# Shaping an antibody against an Imm45 immunity protein

The target is a bacterial immunity protein of the Imm45 family. Its site is mostly loops, with contributions from strand and helix.

Target sequence: MTANNELVYKSNLKHTLGGDGNRRNAGIEPKDSLKLLIMKLIDHIEKYISRGTVFRLPATWPYEEQVDFMVFETQDDERPYGLIVSSGYKAGLILVKLPAECSLIETRGLSTQWIIDNWAKWIYPECDVSDVYVLERYIATPVD

Starting antibody Fv: VH: DVQLQESGPSLVKPSQTLSLTCSVTGDFNEYAPYSWIRKFPGNRLEYMGYVDYETDAEYNPSLKSRISITRDTSKNQYYLDLNSVTTEDTATYYCANHFLRYWGQGTLVTVSA VL: DIVLTQSPATLSVTPGNSVSLSCRASQSVSRRLHWYQQKSHESPRLLIKYDSKLASGIPSRFRGRGRGTRFRLSINSVETEDFGMYFCQQSSKFPLTFGGGTKLEIK

Folding the sequences together gives this model.
Amino acid sequence: MTANNELVYKSNLKHTLGGDGNRRNAGIEPKDSLKLLIMKLIDHIEKYISRGTVFRLPATWPYEEQVDFMVFETQDDERPYGLIVSSGYKAGLILVKLPAECSLIETRGLSTQWIIDNWAKWIYPECDVSDVYVLERYIATPVD
Amino acid sequence: DVQLQESGPSLVKPSQTLSLTCSVTGDFNEYAPYSWIRKFPGNRLEYMGYVDYETDAEYNPSLKSRISITRDTSKNQYYLDLNSVTTEDTATYYCANHFLRYWGQGTLVTVSA
Amino acid sequence: DIVLTQSPATLSVTPGNSVSLSCRASQSVSRRLHWYQQKSHESPRLLIKYDSKLASGIPSRFRGRGRGTRFRLSINSVETEDFGMYFCQQSSKFPLTFGGGTKLEIK
Repeated sequence: MTANNELVYKSNLKHTLGGDGNRRNAGIEPKDSLKLLIMKLIDHIEKYISRGTVFRLPATWPYEEQVDFMVFETQDDERPYGLIVSSGYKAGLILVKLPAECSLIETRGLSTQWIIDNWAKWIYPECDVSDVYVLERYIATPVD
Repeated sequence: DVQLQESGPSLVKPSQTLSLTCSVTGDFNEYAPYSWIRKFPGNRLEYMGYVDYETDAEYNPSLKSRISITRDTSKNQYYLDLNSVTTEDTATYYCANHFLRYWGQGTLVTVSA
Repeated sequence: DIVLTQSPATLSVTPGNSVSLSCRASQSVSRRLHWYQQKSHESPRLLIKYDSKLASGIPSRFRGRGRGTRFRLSINSVETEDFGMYFCQQSSKFPLTFGGGTKLEIK
């Protein structure tokens, strides 16, 4: 389980963060911090999911073959969190605002278990929840 | 439990506009897009297009100059307007959710002089 | 547009036997092919999504498989309730398109 997250880390982020080696030598990425960026939703160990978290998943039209949904906070206690499309041609459109039951009372976040249990009903039934990846945050692509 | 019901005239004269309404109940998501599909005599299905919550729509190119799909969020209703109809537009018209999982029962529209 | 060609147009079968229906796409649709059943005077009913995933409430005697451009729907031990029209549908490219259908009828 842990090895799968490290494989995704290795293939995609090494070139974005600069050269080889560790952070001390050239600001090189620590493997443990990149490992925390990407994991399957069903393997997510924290009880909550924070705003700004991205769900990355296989998709069908009108999305590309993969789509990102980002968690955002609302100002509506009856619908405290929503998902906005954050990739591709449809980026910027609200996917859904979720009911109050989606929140953990003890924290400021989405209940991980609620999201898993309600993925098909509330979020995106065209994708099995077992195929959803979680990125803790969007990482801006450097501008050169 | 999403339920969809099409309504409108069953007979339209050539060159007129075909106008149908889809009434939706049980959908918790006001941001969900909705689609129109039609089935011709002879069992050919054609995807016509959809409208999203921003009232942006995307139409099958075969219909692009004649079709308009709109919505009224306050009534949870979705509308199909097809201009300049001919007898070749005779079909059963369905509304469906964006993923084509929930369909209305369909309404037969005949275009005849 | 992506053309979906279904064959055969009509398939006669005695209940209890198994059948296989074919759908061919004019270009790759990856796994974005879905199967619907439509009985007389009813709306289409989703059977299989994403080439092989059974829709909720669909009996396991229905089975889809395929890849790219060639897809099949199999029905093991056809029951009398299975007779009707079967359509494939692709969601890889807009506009969404449907096959011409296969009529499954009693022999």

Numbering is sequential along each chain. The site includes target loop residues A59 to P62, the largely hydrophobic stretch from L93 to K97, and the region from W122 to D128. All structures and binding effects here are model predictions, so experiments might tell a different story.

## The loops around target T60 and E126

Problem: What does heavy-chain F28→P / light-chain Y50→H do to the starting design?

Solution: The pair is predicted to boost binding and becomes the running best. Heavy-chain P28 gives up target K121 but still touches W122 and hydrogen-bonds to R79 through its backbone. Light-chain H50 stays against target T60 and adds hydrogen bonds to the side chain and backbone of E126. These may help, though neither substitution is tested alone.

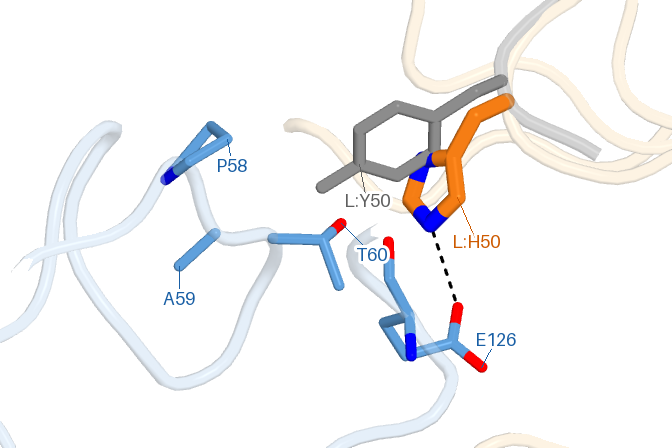
Light-chain Y50→H near target T60 and E126, with the old side chain gray, the new one orange and target residues blue. Only one of the repeated predictions is pictured each time, with dashes for its possible hydrogen bonds; the description keeps to bonds found in a majority of the models.

Problem: How does heavy-chain Y31→R / light-chain F94→W fare?

Solution: This mutant is a far poorer predicted binder. Heavy-chain Y31 lies against target I94 and hydrogen-bonds to K97 in the running best, while light-chain F94 meets target W61. The mutant cannot be placed reliably, so charge repulsion near target K97 and crowding at W61 are only guesses.

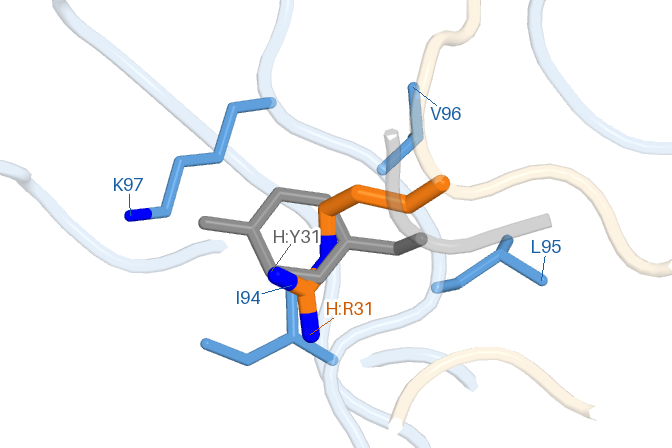
Heavy-chain Y31→R beside target I94 to K97.

Problem: What follows from heavy-chain H98→R / light-chain R32→Y?

Solution: The mutant underperforms in silico. Heavy-chain R98 trades packing against target W61 for a hydrogen bond to its backbone. Light-chain Y32 keeps the bond to target A59 but loses E64 and E65, acidic residues that may suit arginine better.

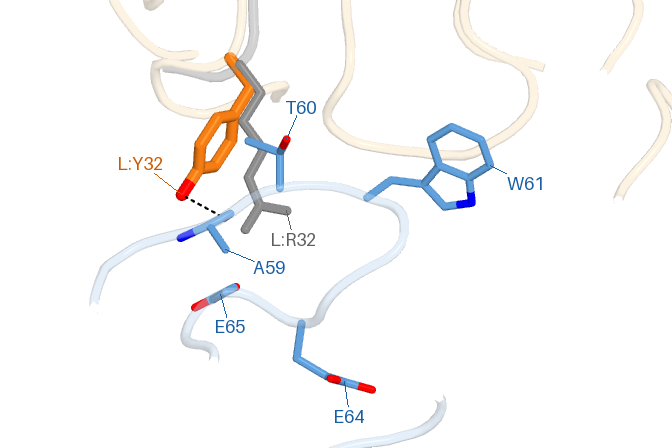
Light-chain R32→Y with target A59, T60, E64 and E65.

## CDR-H2 and the surroundings of target W61

Problem: What is the effect of heavy-chain E54→V / D56→E, both in CDR-H2?

Solution: The result is a better predicted binder, and both substitutions carry forward. Heavy-chain E54 only grazes target L93, whereas valine settles against it, plausibly a better match for a hydrophobic side chain. Heavy-chain position 56 makes no lasting contact in either form.

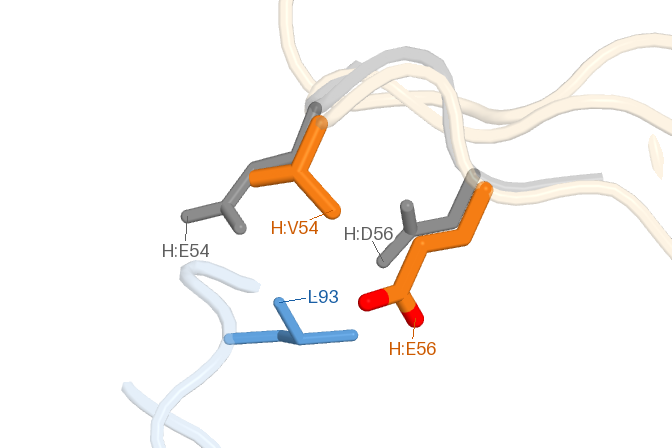
Heavy-chain E54→V / D56→E near target L93.

Problem: How does heavy-chain Y50→H / light-chain R32→M compare?

Solution: It is predicted to diminish binding sharply. Heavy-chain H50 still meets target W61 but lacks tyrosine's hydrogen bond to K90. Light-chain M32 rests on target T60 and E65, yet its side chain cannot donate arginine's hydrogen bond to the A59 backbone. Other light-chain polar contacts also change, so the cause may be spread out.

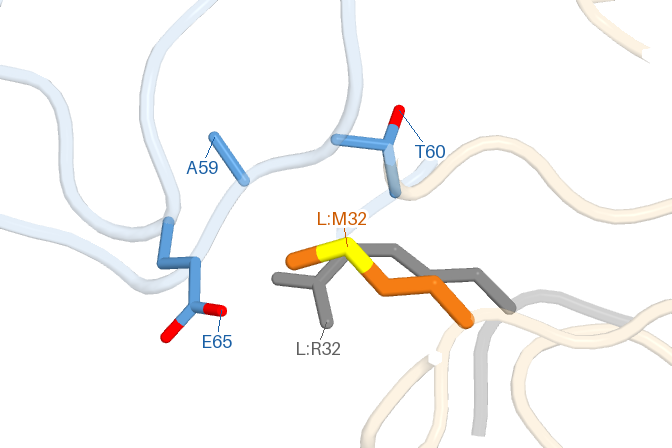
Light-chain R32→M with target A59, T60 and E65.

Problem: What happens when heavy-chain Y50→N / light-chain F94→G removes two aromatic rings?

Solution: The mutant outperforms the running best in silico and replaces it. Both rings press against target W61, which their replacements scarcely reach. However, heavy-chain E58 now contacts that tryptophan and forms a salt bridge with target K90. The smaller residues may make room for this neighbor, a reminder to look beyond the substituted positions.

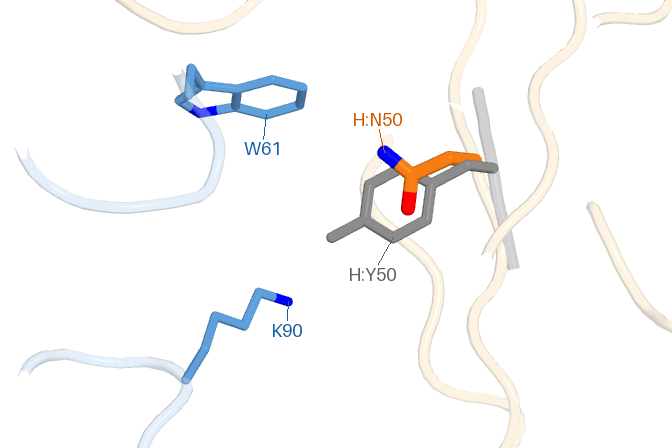
Heavy-chain Y50→N with target W61 and K90.

## The target strand and the acidic loops

Problem: Where does heavy-chain Y31→K / light-chain R32→S lead?

Solution: It gives a much poorer predicted binder, with a shifted pose. Heavy-chain K31 loses tyrosine's hold on target I94, V96 and K97. Light-chain S32 merely brushes target T60, without arginine's bonds to the A59 and E65 backbone. Heavy-chain P28 and N29 lose their hydrogen bonds too, suggesting that these contacts support one another.

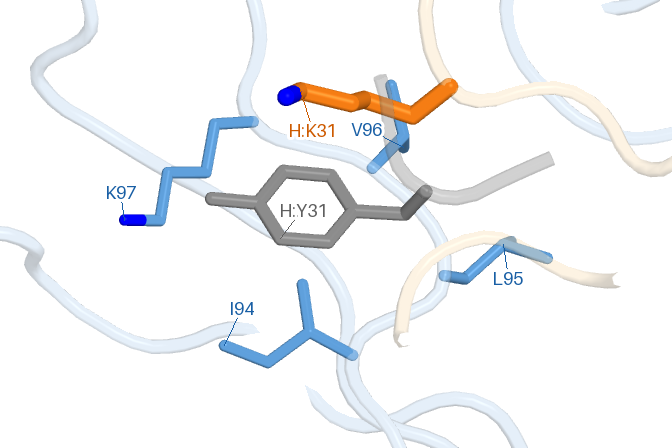
Heavy-chain Y31→K beside target I94 to K97.

Problem: What comes of heavy-chain R101→L / light-chain K53→R?

Solution: Predicted binding is about the same, and the running best stays. In CDR-H3, leucine rests on target P125 as arginine does. Light-chain R53 exchanges a salt bridge with target D128 for a hydrogen bond to the P125 backbone. At target E126, a new salt bridge from light-chain K49 may offset a lost hydrogen bond from light-chain H50.

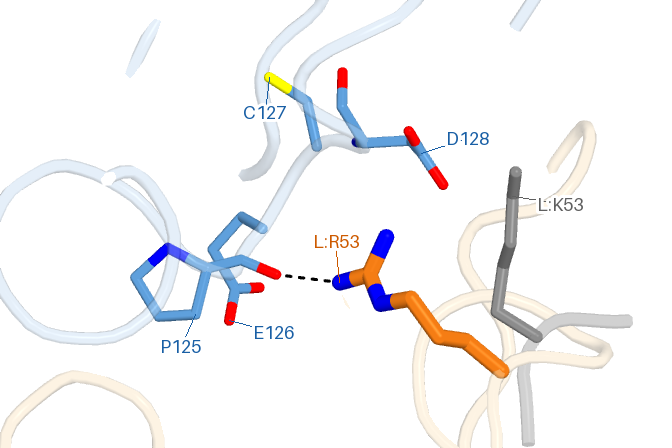
Light-chain K53→R beside target P125 to D128.

Problem: How does heavy-chain D52→G / light-chain R32→S perform?

Solution: It underperforms in silico. Light-chain S32 hydrogen-bonds to target T60 but no longer reaches A59 or E65. Heavy-chain D52 has little contact to lose, yet its neighbor Y53 lets go of target L93 and I94, perhaps because glycine loosens the loop.

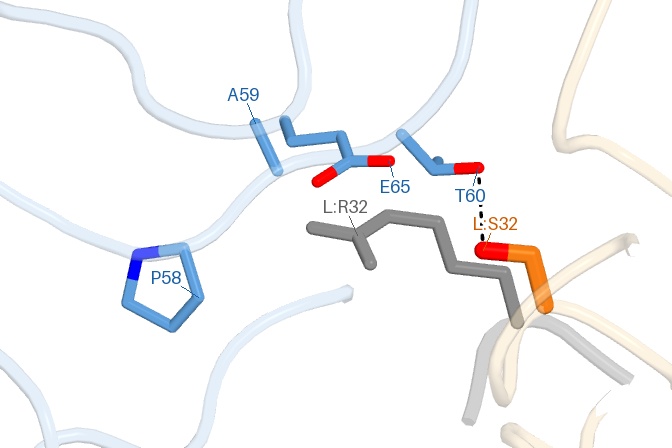
Light-chain R32→S with target A59, T60 and E65.

Problem: What about heavy-chain N29→R / D52→S?

Solution: These substitutions are predicted to diminish binding greatly. Heavy-chain R29 touches target V96 and W122 but lacks asparagine's hydrogen bond to the L95 backbone. Heavy-chain S52 makes no stable contact, and nearby Y53 loses its bond to target I94. Added packing apparently cannot replace these backbone bonds.

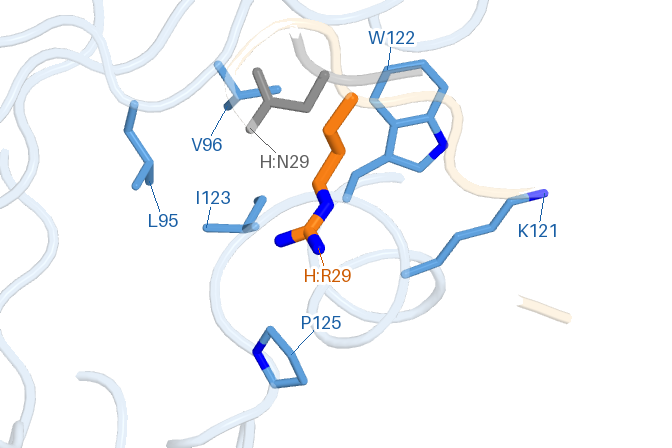
Heavy-chain N29→R with target L95, V96 and W122.

Problem: How does the interface respond to heavy-chain N29→I / light-chain K53→R?

Solution: The mutant underperforms by a wide margin in silico. Heavy-chain I29 loses target L95 and V96, and heavy-chain P28 loses its bond to target R79. Light-chain R53 again swaps target D128 for P125. Because that swap also occurs in a neutral mutant, the missing asparagine is the likelier cause.

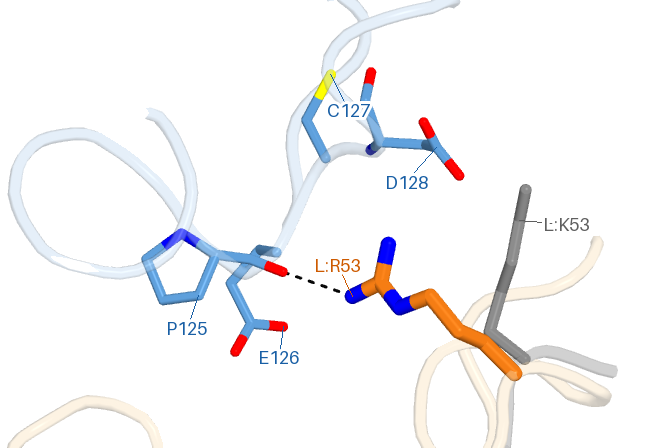
Light-chain K53→R with target P125, E126 and D128.

## CDR-L3

Problem: What does light-chain K93→R / G94→V do?

Solution: It makes a far poorer predicted binder. Light-chain R93 loses a faint contact with target W61, while light-chain V94 packs against that ring more than glycine does. The contacts do not explain so large a drop; the loop may depend on glycine's backbone freedom.

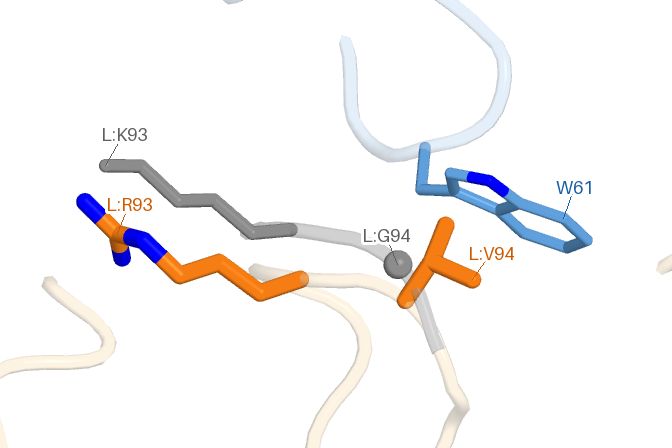
Light-chain K93→R / G94→V near target W61.

Problem: And light-chain S91→A / S92→K, in the same loop?

Solution: This mutant roughly ties in silico and is not kept. Light-chain A91 preserves packing against target T60 and the backbone-to-backbone bond with W61, which needs no hydroxyl. Light-chain K92 replaces a glancing contact at target W61 with a salt bridge to E65. An exposed salt bridge may add little, since water already satisfies both charges.

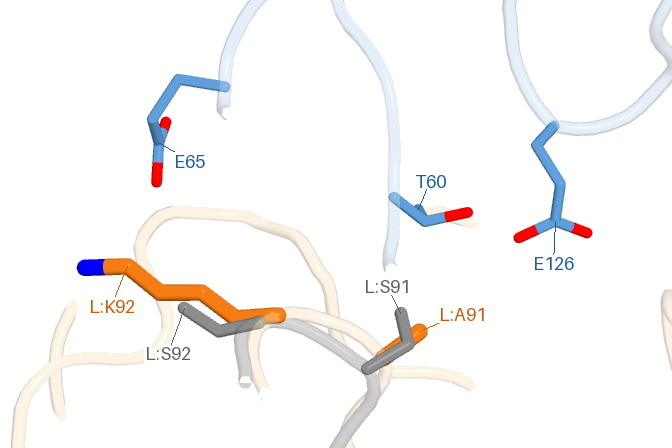
Light-chain S91→A / S92→K with target T60, E65 and E126.

## Hydrogen bonds along target I94 to K97

Problem: What results from heavy-chain Y31→M / light-chain H50→Y?

Solution: The pair is predicted to diminish binding. Heavy-chain M31 lies along target I94, L95 and K97 but lacks tyrosine's hydrogen bond to K97. The restored light-chain Y50 touches target T60 and bonds to the E126 side chain, though not to its backbone. Either missing bond could matter.

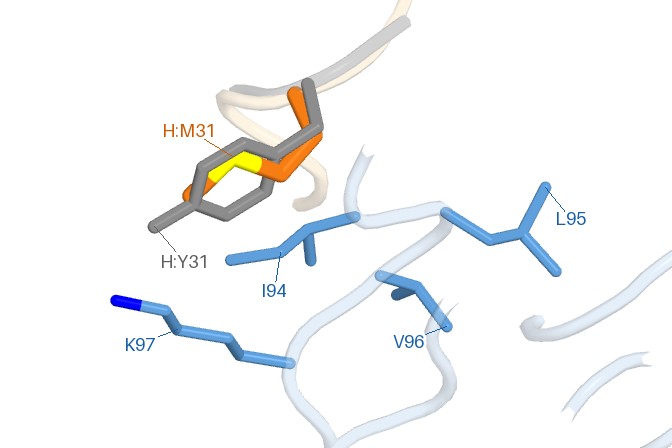
Heavy-chain Y31→M beside target I94 to K97.

Problem: How do the conservative substitutions heavy-chain Y53→F / light-chain S92→N fare?

Solution: They yield a poorer predicted binder. Heavy-chain F53 still covers target L93 and I94, but has no hydroxyl to bond with the I94 backbone. Light-chain position 92 only skims target W61 either way, making the hydroxyl the more plausible explanation.

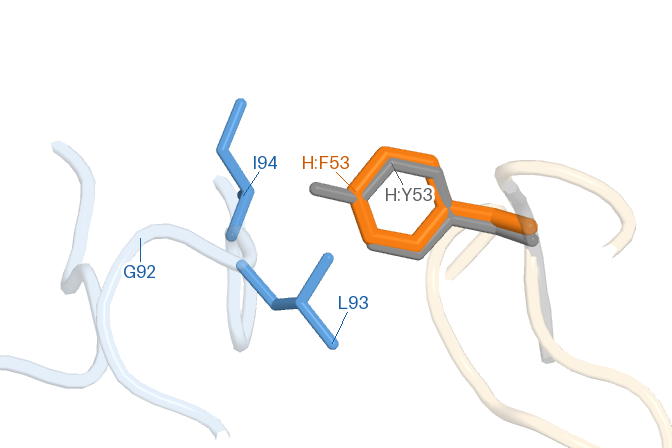
Heavy-chain Y53→F with target G92, L93 and I94.

Problem: What happens with heavy-chain N29→L / light-chain K53→R?

Solution: In silico, the mutant underperforms severely. Heavy-chain L29 contacts target W122 instead of L95 and V96, and heavy-chain P28 loses its bond to target R79. Light-chain R53 touches target D128 without a salt bridge. Leucine is close to asparagine in size, which suggests that the amide is what counts.

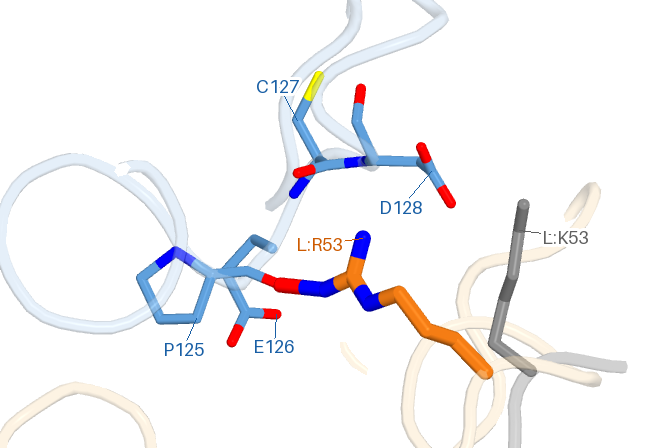
Light-chain K53→R near target P125 to D128.

## The whole interface

The best design overall combines heavy-chain F28→P / Y50→N / E54→V / D56→E with light-chain Y50→H / F94→G. It is a far better predicted binder than the starting antibody.

Final sequences: VH: DVQLQESGPSLVKPSQTLSLTCSVTGDPNEYAPYSWIRKFPGNRLEYMGNVDYVTEAEYNPSLKSRISITRDTSKNQYYLDLNSVTTEDTATYYCANHFLRYWGQGTLVTVSA VL: DIVLTQSPATLSVTPGNSVSLSCRASQSVSRRLHWYQQKSHESPRLLIKHDSKLASGIPSRFRGRGRGTRFRLSINSVETEDFGMYFCQQSSKGPLTFGGGTKLEIK

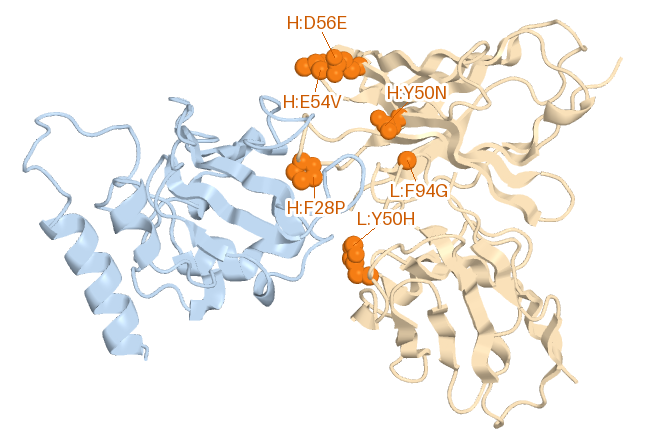
The final complex, with the target pale blue, the binder pale orange and side chains that differ from the start as orange spheres.

The predictions favor hydrophobic packing combined with well-placed hydrogen bonds, often to the target's backbone. On the heavy chain, that means asparagine at 29 for target L95, tyrosines at 31 and 53 for target K97 and I94, and a small hydrophobic residue at 54 against target L93. Heavy-chain P28 fits beside target W122.

On the light chain, they favor a long, positive hydrogen-bond donor, arginine, at 32 for target A59 and E65, and histidine at 50 facing target E126. Around target W61, they prefer the compact pair of heavy-chain N50 and light-chain G94, with heavy-chain E58 reaching target K90.

They argue against replacing heavy-chain N29 or light-chain R32, putting a positive charge at heavy-chain 31, removing the heavy-chain Y53 hydroxyl, or introducing light-chain K93→R / G94→V. Since the substitutions come in pairs, each preference for a single position remains an inference.